The target is EKC/KEOPS complex subunit PCC1 from Pichia.

Target sequence: MPFPVSVQVNIPFGSIEQARIARDALRPDPVLKSDQSSLEYSVQDSQLNISVRGVDDRIVRVSVNNVLENLKTIIECFEVFSQSG

Starting antibody Fv, numbered sequentially along each chain: VH: DVQLQESGPSLVKPSQTLSLTCSVTGDSITGGPWSWIRKFPGNRLEYMGYVLSKRIIYYNPSLKSRISITRDTSKNQYYLDLNSVTTEDTATYYCANPLFDYWGQGTLVTVSA VL: DIVLTQSPATLSVTPGNSVSLSCRASQSVDDDLHWYQQKSHESPRLLIKYANERESGIPSRFSGSGSGTDFTLSINSVETEDFGMYFCQQVYQKPWTFGGGTKLEIK

The two are predicted to dock like this:
């Protein structure tokens, strides 16, 4: 059964290494996988691309909010240290 | 360069908690997920988990509720606690940085009565 | 869990010859596979990241290839310092897992 609702999130990072770290940290543990939604992560150059799919708008909204909260934490970590070099 | 060093007891009794410290120099532990990995006798490696922040922590499901990974950014250290150990937890424990290009020297922890 | 099967378990080689080490995944891991060297009494050393990207400071005689389920670490003209254990690791799906290793030894 396909997930009919989807949102795409694309985040530029300062380097491919940062994008890869973010992807690896955000990828869900399959033990915690939901049958009502899915997340797909890919990196192209220094950009993290996230596909959020789900059974309805509410499920997708919850998933996107969770992804964005985690992204904020990761981006803040990189801003503190990537600037000091 | 980044340097990591594990420290803690080399002998732990069964049912006790194994506690290790990873001390990091040359980089801040706030810049990504910092890992614990162990190597059992017989060359089998197991990824145990990482800490990225208070909110983003990963634990291998094989370790379930026995494992805790925490950090102290003011000391630039992060920690492994493994509860209720058995002799099967005897291994060399490593800490590693987010990109896995820097590892500590490893510390052998033996669980024995 | 994704199982990584490394073959052969032991590989005997005369220095100067070339070898290939295999790592096969139980399902696709795209290119999210790393190769490590571990010598006796040392910690793992990252050689190749993301299937084919040689880590800084690693000699050019090391190269990686493959994607999906079949991966190869190649060592051209093996040198005496290359003997030891080699491990692959997938970082595609948690839990991240390692292969059982290949021991490279002098013939």
């Amino acid at each position: 059964m396909p997930f009919p609702v989807s949102v795409q999130v694309n985040i530029p990072f300062g380097s491919i290494e940062q994008a890869r770290i973010a992807r690896d940290a955000l990828r869900p543990d399959p033990v915690l996988k939901s049958d009502q939604s899915s997340l797909e992560y890919s990196v192209q150059d220094s950009q993290l691309n996230i596909s959020v799919r789900g059974v309805d708008d509410r499920i997708v909204r919850v998933s996107v909010n969770n992804v964005l909260e985690n992204l904020k934490t990761i981006i803040e970590c990189f801003e503190v240290f990537s600037q000091s070099g | 360069d980044v340097q990591l060093q594990e420290s803690g007891p080399s002998l732990v009794k069964p049912s006790q908690t194994l506690s290790l410290t990873c001390s990091v120099t040359g980089d801040s532990i706030t810049g990504g997920p910092w890992s614990w990995i162990r190597k059992f006798p017989g060359n089998r490696l197991e990824y145990m988990g990482y800490v990225l922040s208070k909110r983003i922590i990963y634990y291998n499901p094989s370790l379930k509720s026995r494992i805790s990974i925490t950090r102290d950014t003011s000391k630039n250290q992060y920690y492994l606690d493994l509860n209720s150990v058995t002799t099967e937890d005897t291994a060399t424990y490593y800490c590693a940085n987010p990109l896995f290009d820097y590892w500590g020297q490893g510390t052998l922890v033996t669980v024995s009565a | 869990d994704i199982v990584l099967t490394q073959s052969p378990a032991t590989l005997s080689v005369t220095p100067g010859n070339s070898v290939s080490l295999s790592c096969r995944a139980s399902q696709s891991v795209d290119d999210d596979l790393h190769w490590y060297q571990q010598k006796s009494h040392e910690s793992p050393r990252l050689l190749i990241k993301y299937a084919n990207e040689r880590e800084s400071g690693i000699p050019s005689r090391f190269s990686g290839s493959g994607s999906g389920t079949d991966f190869t670490l190649s060592i051209n003209s093996v040198e005496t310092e290359d003997f030891g254990m080699y491990f692959c690791q997938q970082v595609y799906q948690k839990p991240w897992t390692f292969g059982g290793g290949t021991k490279l030894e002098i013939k």

All structures and effects described here come from computation, not from experiment.

The first step combines VH Leu99His with VL Asp32Gln+Tyr50Asp+Tyr92Ile. VH Leu99 lies against the target's Glu17 and Ile21, while VL Asp32 forms salt bridges with Arg23 and Arg27, Tyr50 rests on Arg20, and Tyr92 meets Arg27. A large predicted loss follows. The variant cannot be placed reliably on the target, so its contacts offer no explanation.

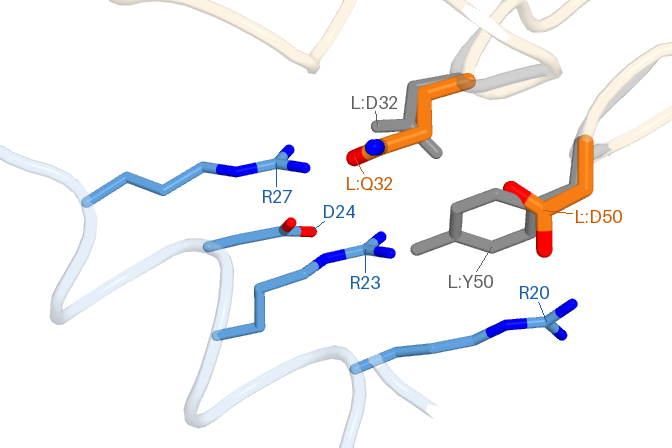
VL Asp32Gln+Tyr50Asp overlaid on the parent's pose near target Arg20, Arg23 and Arg27, with old side chains gray, new ones orange and target residues blue. Each close-up shows one of several predicted models, with close polar atoms joined by dashes; the text goes by what most predictions agree on, which may be fewer bonds.

Next, VH Ser28Gly+Leu52Ile+Tyr58Ala accompanies VL Lys94Asn. The VH residues touch target Phe81, Ile74 and, faintly, Asp29, respectively. Lys94, in CDR-L3, hydrogen-bonds to the target backbone at Asp24, Ala25 and Arg27. The predicted loss is again large. Asn94 only brushes target Pro28, and the VH contacts weaken or vanish. Asparagine is probably too short to replace lysine's bonds, though any of the changes may contribute.

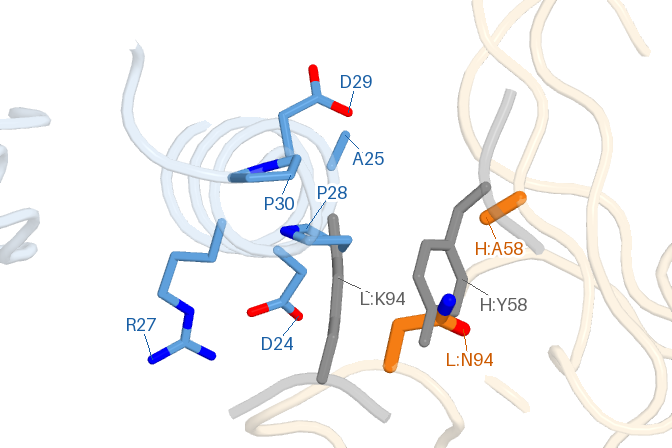
VL Lys94Asn and VH Tyr58Ala with target Asp24, Ala25 and Arg27 to Pro30.

VH Pro33Trp+Tyr50Arg+Tyr59Asn is then paired with VL Lys94Ala, at the backbone-binding lysine. Pro33 sits on target Ile21, Tyr50 grazes Asp24 and Ala25, and Tyr59 has no lasting contact. This gives a predicted loss. VH Trp33 extends to target Ala25 and VH Arg50 bonds to its backbone, but VL Ala94 merely leans on Pro28. The additions apparently cannot offset the lost lysine bonds and other contacts.

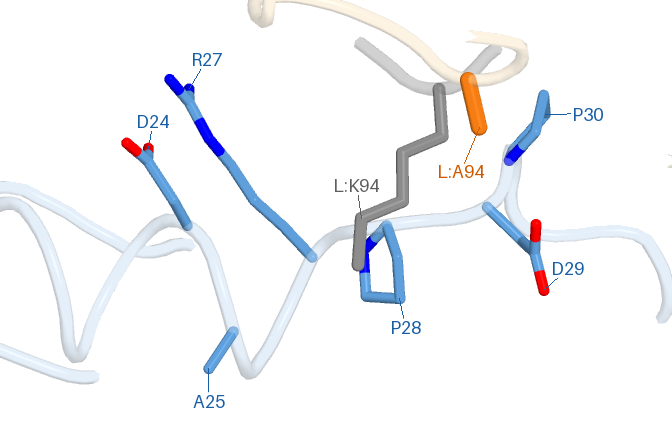
VL Lys94Ala beside target Asp24, Ala25, Arg27 and Pro28.

VL Asp32Glu lengthens the CDR-L1 acid that pairs with target Arg23 and Arg27. The result is a predicted gain, and the variant becomes the parent sequence. Glu32 keeps both salt bridges while coming close to the like-charged target Asp24. The longer side chain may be easier to accommodate, but the contacts do not explain the gain.

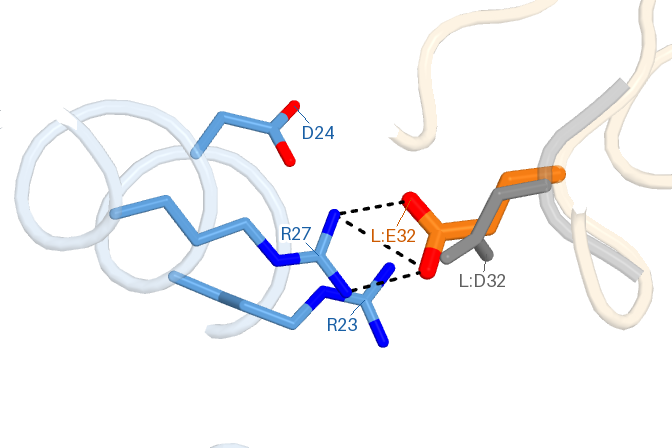
VL Asp32Glu with target Arg23, Asp24 and Arg27.

The following step joins VH Thr30Ile to VL Lys49His+Tyr50Gln+Val91Ala. Framework Lys49 forms a salt bridge with target Glu17 and Tyr50 lies against Arg20, whereas Thr30 and Val91 touch the target only lightly. A large loss is predicted. VL His49 gives up the salt bridge, and Gln50 still meets target Arg20 but without an aromatic face. Either could be costly.

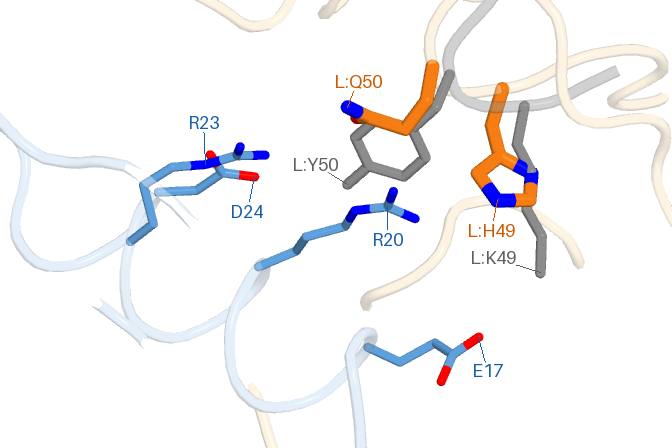
VL Tyr50Gln+Lys49His near target Glu17 and Arg20.

VH Ile29Asp+Pro33Ile+Leu52Phe alters CDR-H1 and CDR-H2. Ile29 makes no persistent contact, Pro33 rests on target Ile21, and Leu52 now only skims Ala25 and Cys77. Together they yield a predicted gain and are carried forward. VH Phe52 settles among target Ile21, Ala25, Ile74, Cys77 and Phe78, while VH Ile33 covers Ile21, Asp24 and Ala25, and VH Asp29 brushes Phe81. The unchanged VH Tyr50 gains hydrogen bonds to the target backbone. Fuller burial of the hydrophobic surface between the target's helices is a likely reason.

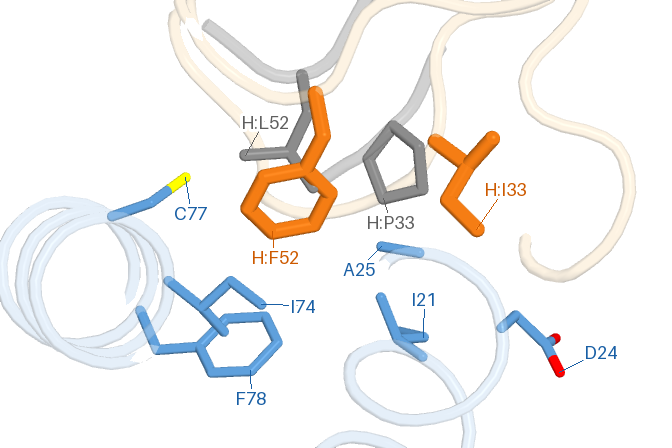
VH Leu52Phe+Pro33Ile with target Ile21, Asp24, Ala25, Ile74, Cys77 and Phe78.

VL Tyr92Asn replaces a CDR-L3 residue that makes a backbone hydrogen bond with target Arg27. The prediction is essentially unchanged, and the parent sequence stays. Asn92 preserves the bond, which presumably has no need of the ring.

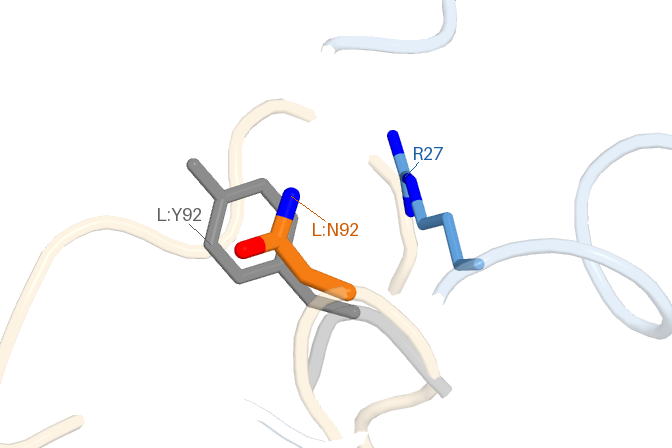
VL Tyr92Asn beside target Arg27.

VH Phe52Asp puts an acid in place of the ring lying among target Ile21, Ile74 and Phe78. This single change causes a large predicted loss. No dependable pose emerges, but a carboxylate would plausibly forfeit the hydrophobic contacts and pay heavily to shed its water in a nonpolar site.

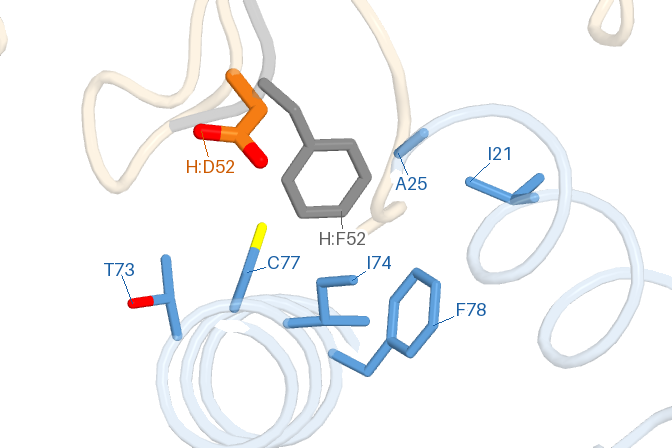
VH Phe52Asp overlaid on the parent's pose near target Ile21, Ile74, Cys77 and Phe78.

VH Gly31Val+Phe52Ile with VL Tyr50Ala+Tyr92Asn revisits that site. VH Gly31 grazes target Cys77, Phe78 and Phe81, next to the patch under Phe52, while VL Tyr50 and Tyr92 meet Arg20 and Arg27. The outcome is a predicted loss. VH Val31 gains contact with target Phe78 and Phe81, but Ile52 retains only Ile74, and VL Ala50 hardly reaches Arg20. Removing those two rings probably costs more than valine adds.

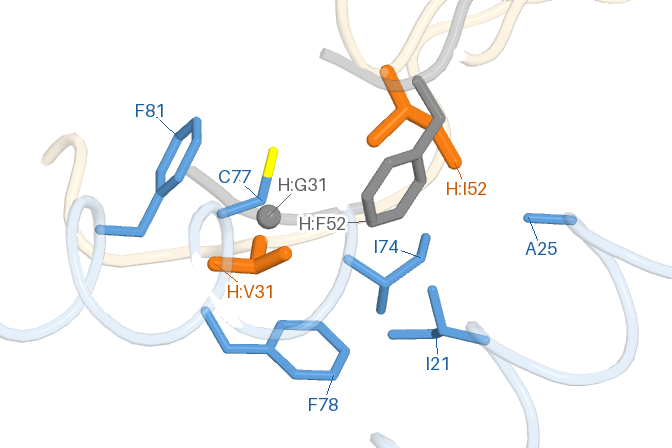
VH Phe52Ile+Gly31Val with target Ile21, Ile74, Phe78 and Phe81.

In VH Tyr50Trp with VL Glu53Tyr+Trp96His, the outgoing VH Tyr50 hydrogen-bonds to the target backbone at Asp24 and Ala25, VL Glu53 pairs with Arg20, and VL Trp96 lies on Asp24. The set incurs a large predicted loss. Its placement is too uncertain to read, although losing the tyrosine hydroxyl and reshaping both rings around target Asp24 could disrupt the fit.

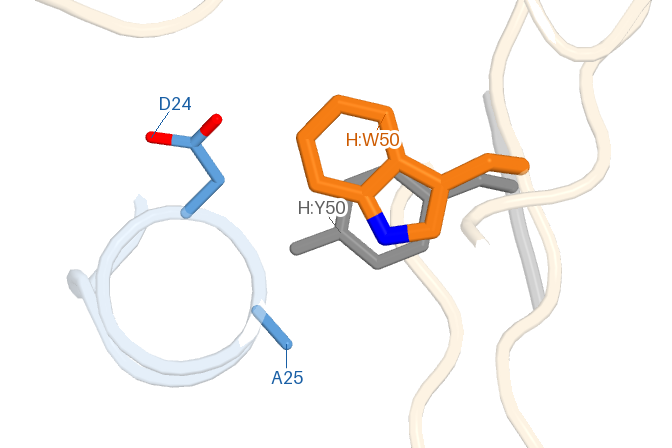
VH Tyr50Trp near target Asp24 and Ala25.

VH Thr30Leu+Leu99Tyr is next combined with VL Tyr50Trp+Tyr92Asn. VH Thr30 touches target Phe81 and Leu99, in CDR-H3, now scarcely reaches Ile21; VL Tyr50 and Tyr92 contact Arg20 and Arg27. A predicted gain makes this the new parent sequence. VH Tyr99 lies against target Ile21 and Asp24 and hydrogen-bonds to the latter, and VL Trp50 offers Arg20 a broader ring. VL Asn92 keeps its backbone bond, while VH Leu30 makes no stable contact. The new aromatics are the likeliest contributors, though neither is tested alone.

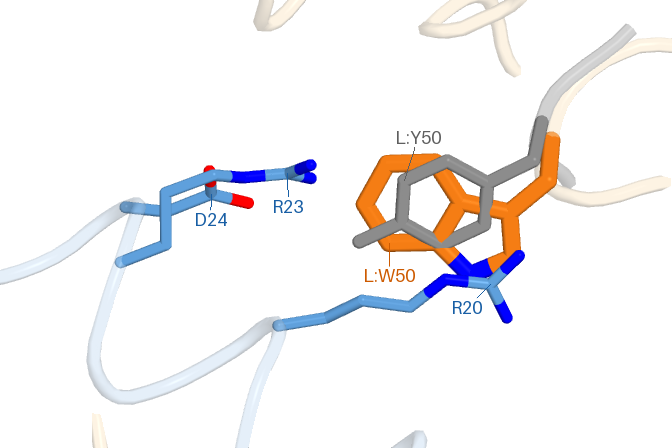
VL Tyr50Trp with target Arg20, Arg23 and Asp24.

Another step couples VH Ser28Glu+Tyr50Leu with VL Trp50Tyr+Lys94Ile. Ser28 is now out of regular contact and Trp50 covers target Arg20, while VH Tyr50 and VL Lys94 bond to the target backbone. The modelled effect is a large loss. VL Tyr50 still meets target Arg20 and VH Glu28 grazes Phe81 and Ser84, but VH Leu50 disengages and VL Ile94 keeps only a contact with Asp29. The likely cost is that neither aliphatic side chain can donate a hydrogen bond.

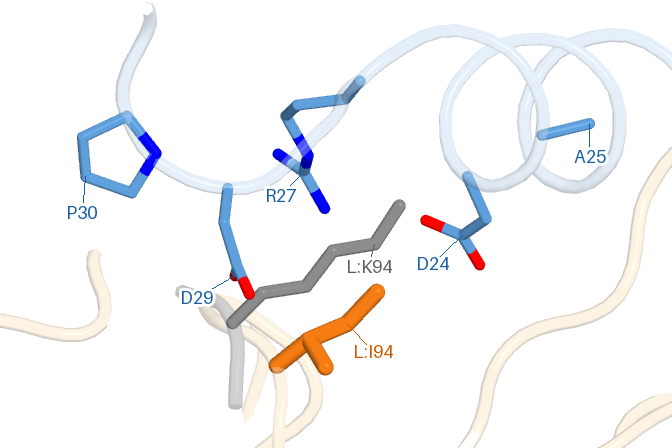
VL Lys94Ile beside target Asp24, Arg27 and Asp29.

VL Glu32Ser removes the acid that bridges target Arg23 and Arg27 and lies near Asp24. Neither gain nor loss is predicted, and Glu32 is retained. Ser32 only brushes target Arg23. Relief from repulsion by Asp24 may offset the missing salt bridges, so the earlier advantage of glutamate over aspartate need not reflect stronger charge pairing.

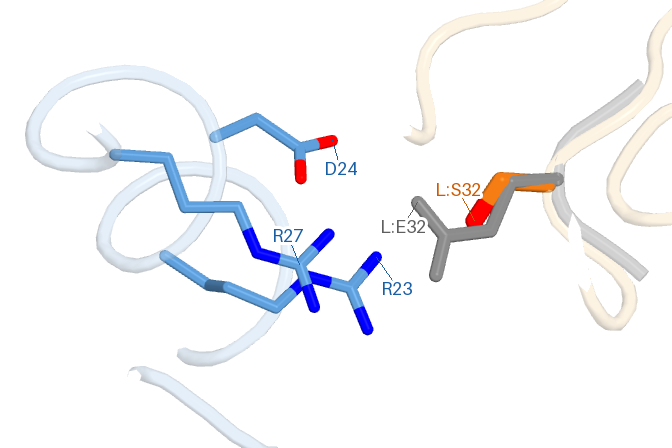
VL Glu32Ser with target Arg23, Asp24 and Arg27.

VH Ile33Met+Arg55Lys+Ile56Thr comes with VL Lys94Thr, again at the backbone-binding lysine. Ile33 covers target Ile21, Asp24 and Ala25, Arg55 hydrogen-bonds to Asn66 and Asn70, and Ile56 touches Ala25, Asn70, Thr73 and Ile74. These changes produce a large predicted loss. VH Lys55 trades the hydrogen bonds for a salt bridge with target Glu69, Met33 loses Ile21, and Thr56 keeps only Ala25. VL Thr94 rests on Pro28 without bonding. The damage is probably shared.

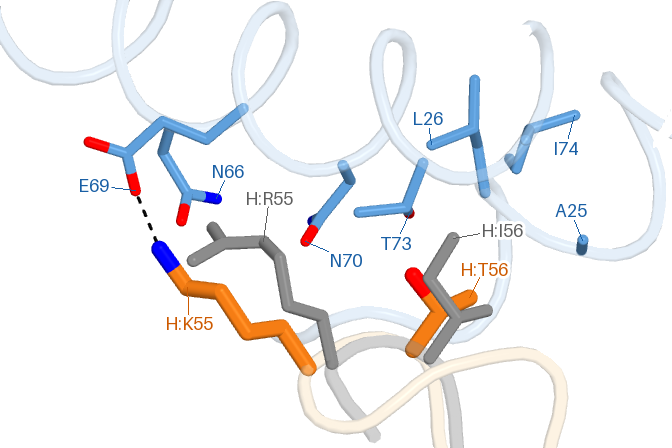
VH Ile56Thr+Arg55Lys with target Ala25, Asn66, Glu69, Asn70, Thr73 and Ile74.

VH Gly31His+Tyr50Asn with VL Val91Ile+Lys94Met alters both backbone-binding residues, along with Gly31, which skims target Cys77 and Phe78, and Val91, which skims Asp24 and Arg27. Here the prediction is a large loss. VH His31 reaches target Phe81, but Asn50 falls out of contact, and VL Ile91 and Met94 make only glancing contacts. Methionine approaches lysine's length but lacks its ammonium group, suggesting that reach alone is insufficient.

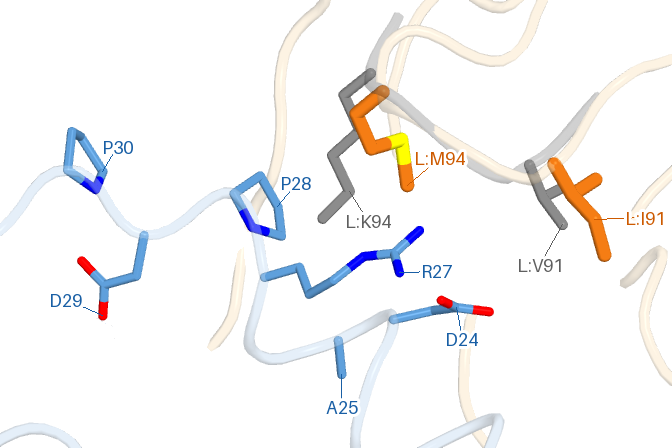
VL Lys94Met+Val91Ile near target Asp24, Ala25 and Arg27.

VH Ile56Gln changes only the CDR-H2 residue nestled against target Ala25, Asn70, Thr73 and Ile74. It brings a large predicted loss. Gln56 keeps just Ile74, and VH Ile33 and Tyr50 also lose hold of target Ala25. A branched hydrophobic side chain seems both to fill this site and to steady its neighbours, consistent with the reduced contact made by threonine.

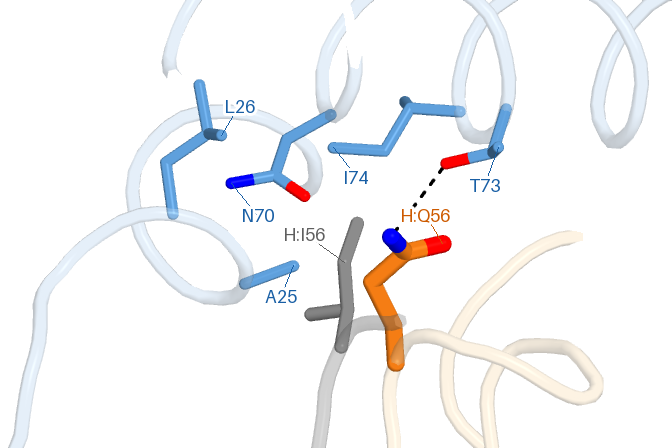
VH Ile56Gln with target Ala25, Asn70, Thr73 and Ile74.

VL Glu53Met replaces the CDR-L2 partner in a salt bridge with target Arg20. The predicted effect is neutral, leaving the parent sequence in place. Met53 makes only faint contact with target Glu17 and Arg20. The salt bridge may be worth little because water competes for both charges.

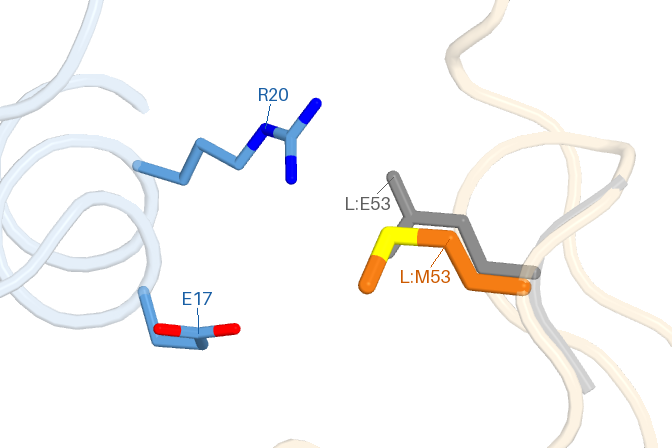
VL Glu53Met beside target Glu17 and Arg20.

The best design carries VH Ile29Asp+Thr30Leu+Pro33Ile+Leu52Phe+Leu99Tyr and VL Asp32Glu+Tyr50Trp+Tyr92Asn. It shows a large predicted gain over the start, with a confidently modelled interface.

Final sequence: VH: DVQLQESGPSLVKPSQTLSLTCSVTGDSDLGGIWSWIRKFPGNRLEYMGYVFSKRIIYYNPSLKSRISITRDTSKNQYYLDLNSVTTEDTATYYCANPYFDYWGQGTLVTVSA VL: DIVLTQSPATLSVTPGNSVSLSCRASQSVDDELHWYQQKSHESPRLLIKWANERESGIPSRFSGSGSGTDFTLSINSVETEDFGMYFCQQVNQKPWTFGGGTKLEIK

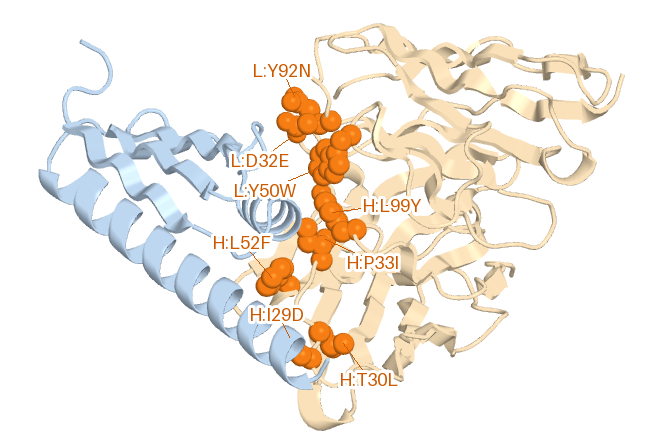
The whole final complex, with the target pale blue, the binder pale orange and side chains that differ from the start as orange spheres.

The predictions favor a binder that covers the target's hydrophobic helical surface, with an aromatic ring at VH 52 against Ile74, Cys77 and Phe78 and a branched hydrophobic residue at VH 56. Single changes support both positions, warning against an acid at the first and a polar side chain at the second. Combined changes also favor VH Ile33 and Tyr99 around target Ile21 and Asp24, and a broad ring at VL 50 against Arg20.

The target backbone from Asp24 to Arg27 appears to want well-placed hydrogen-bond donors, supplied by VH Tyr50 and VL Lys94. Every variant replacing either shows a predicted loss, though always alongside other changes. By contrast, the salt bridges from VL 32 and VL 53 are individually dispensable, and VL 92 accepts tyrosine or asparagine. The predictions thus favor preserving hydrophobic fit and bonds to the target backbone over maximizing charge pairs.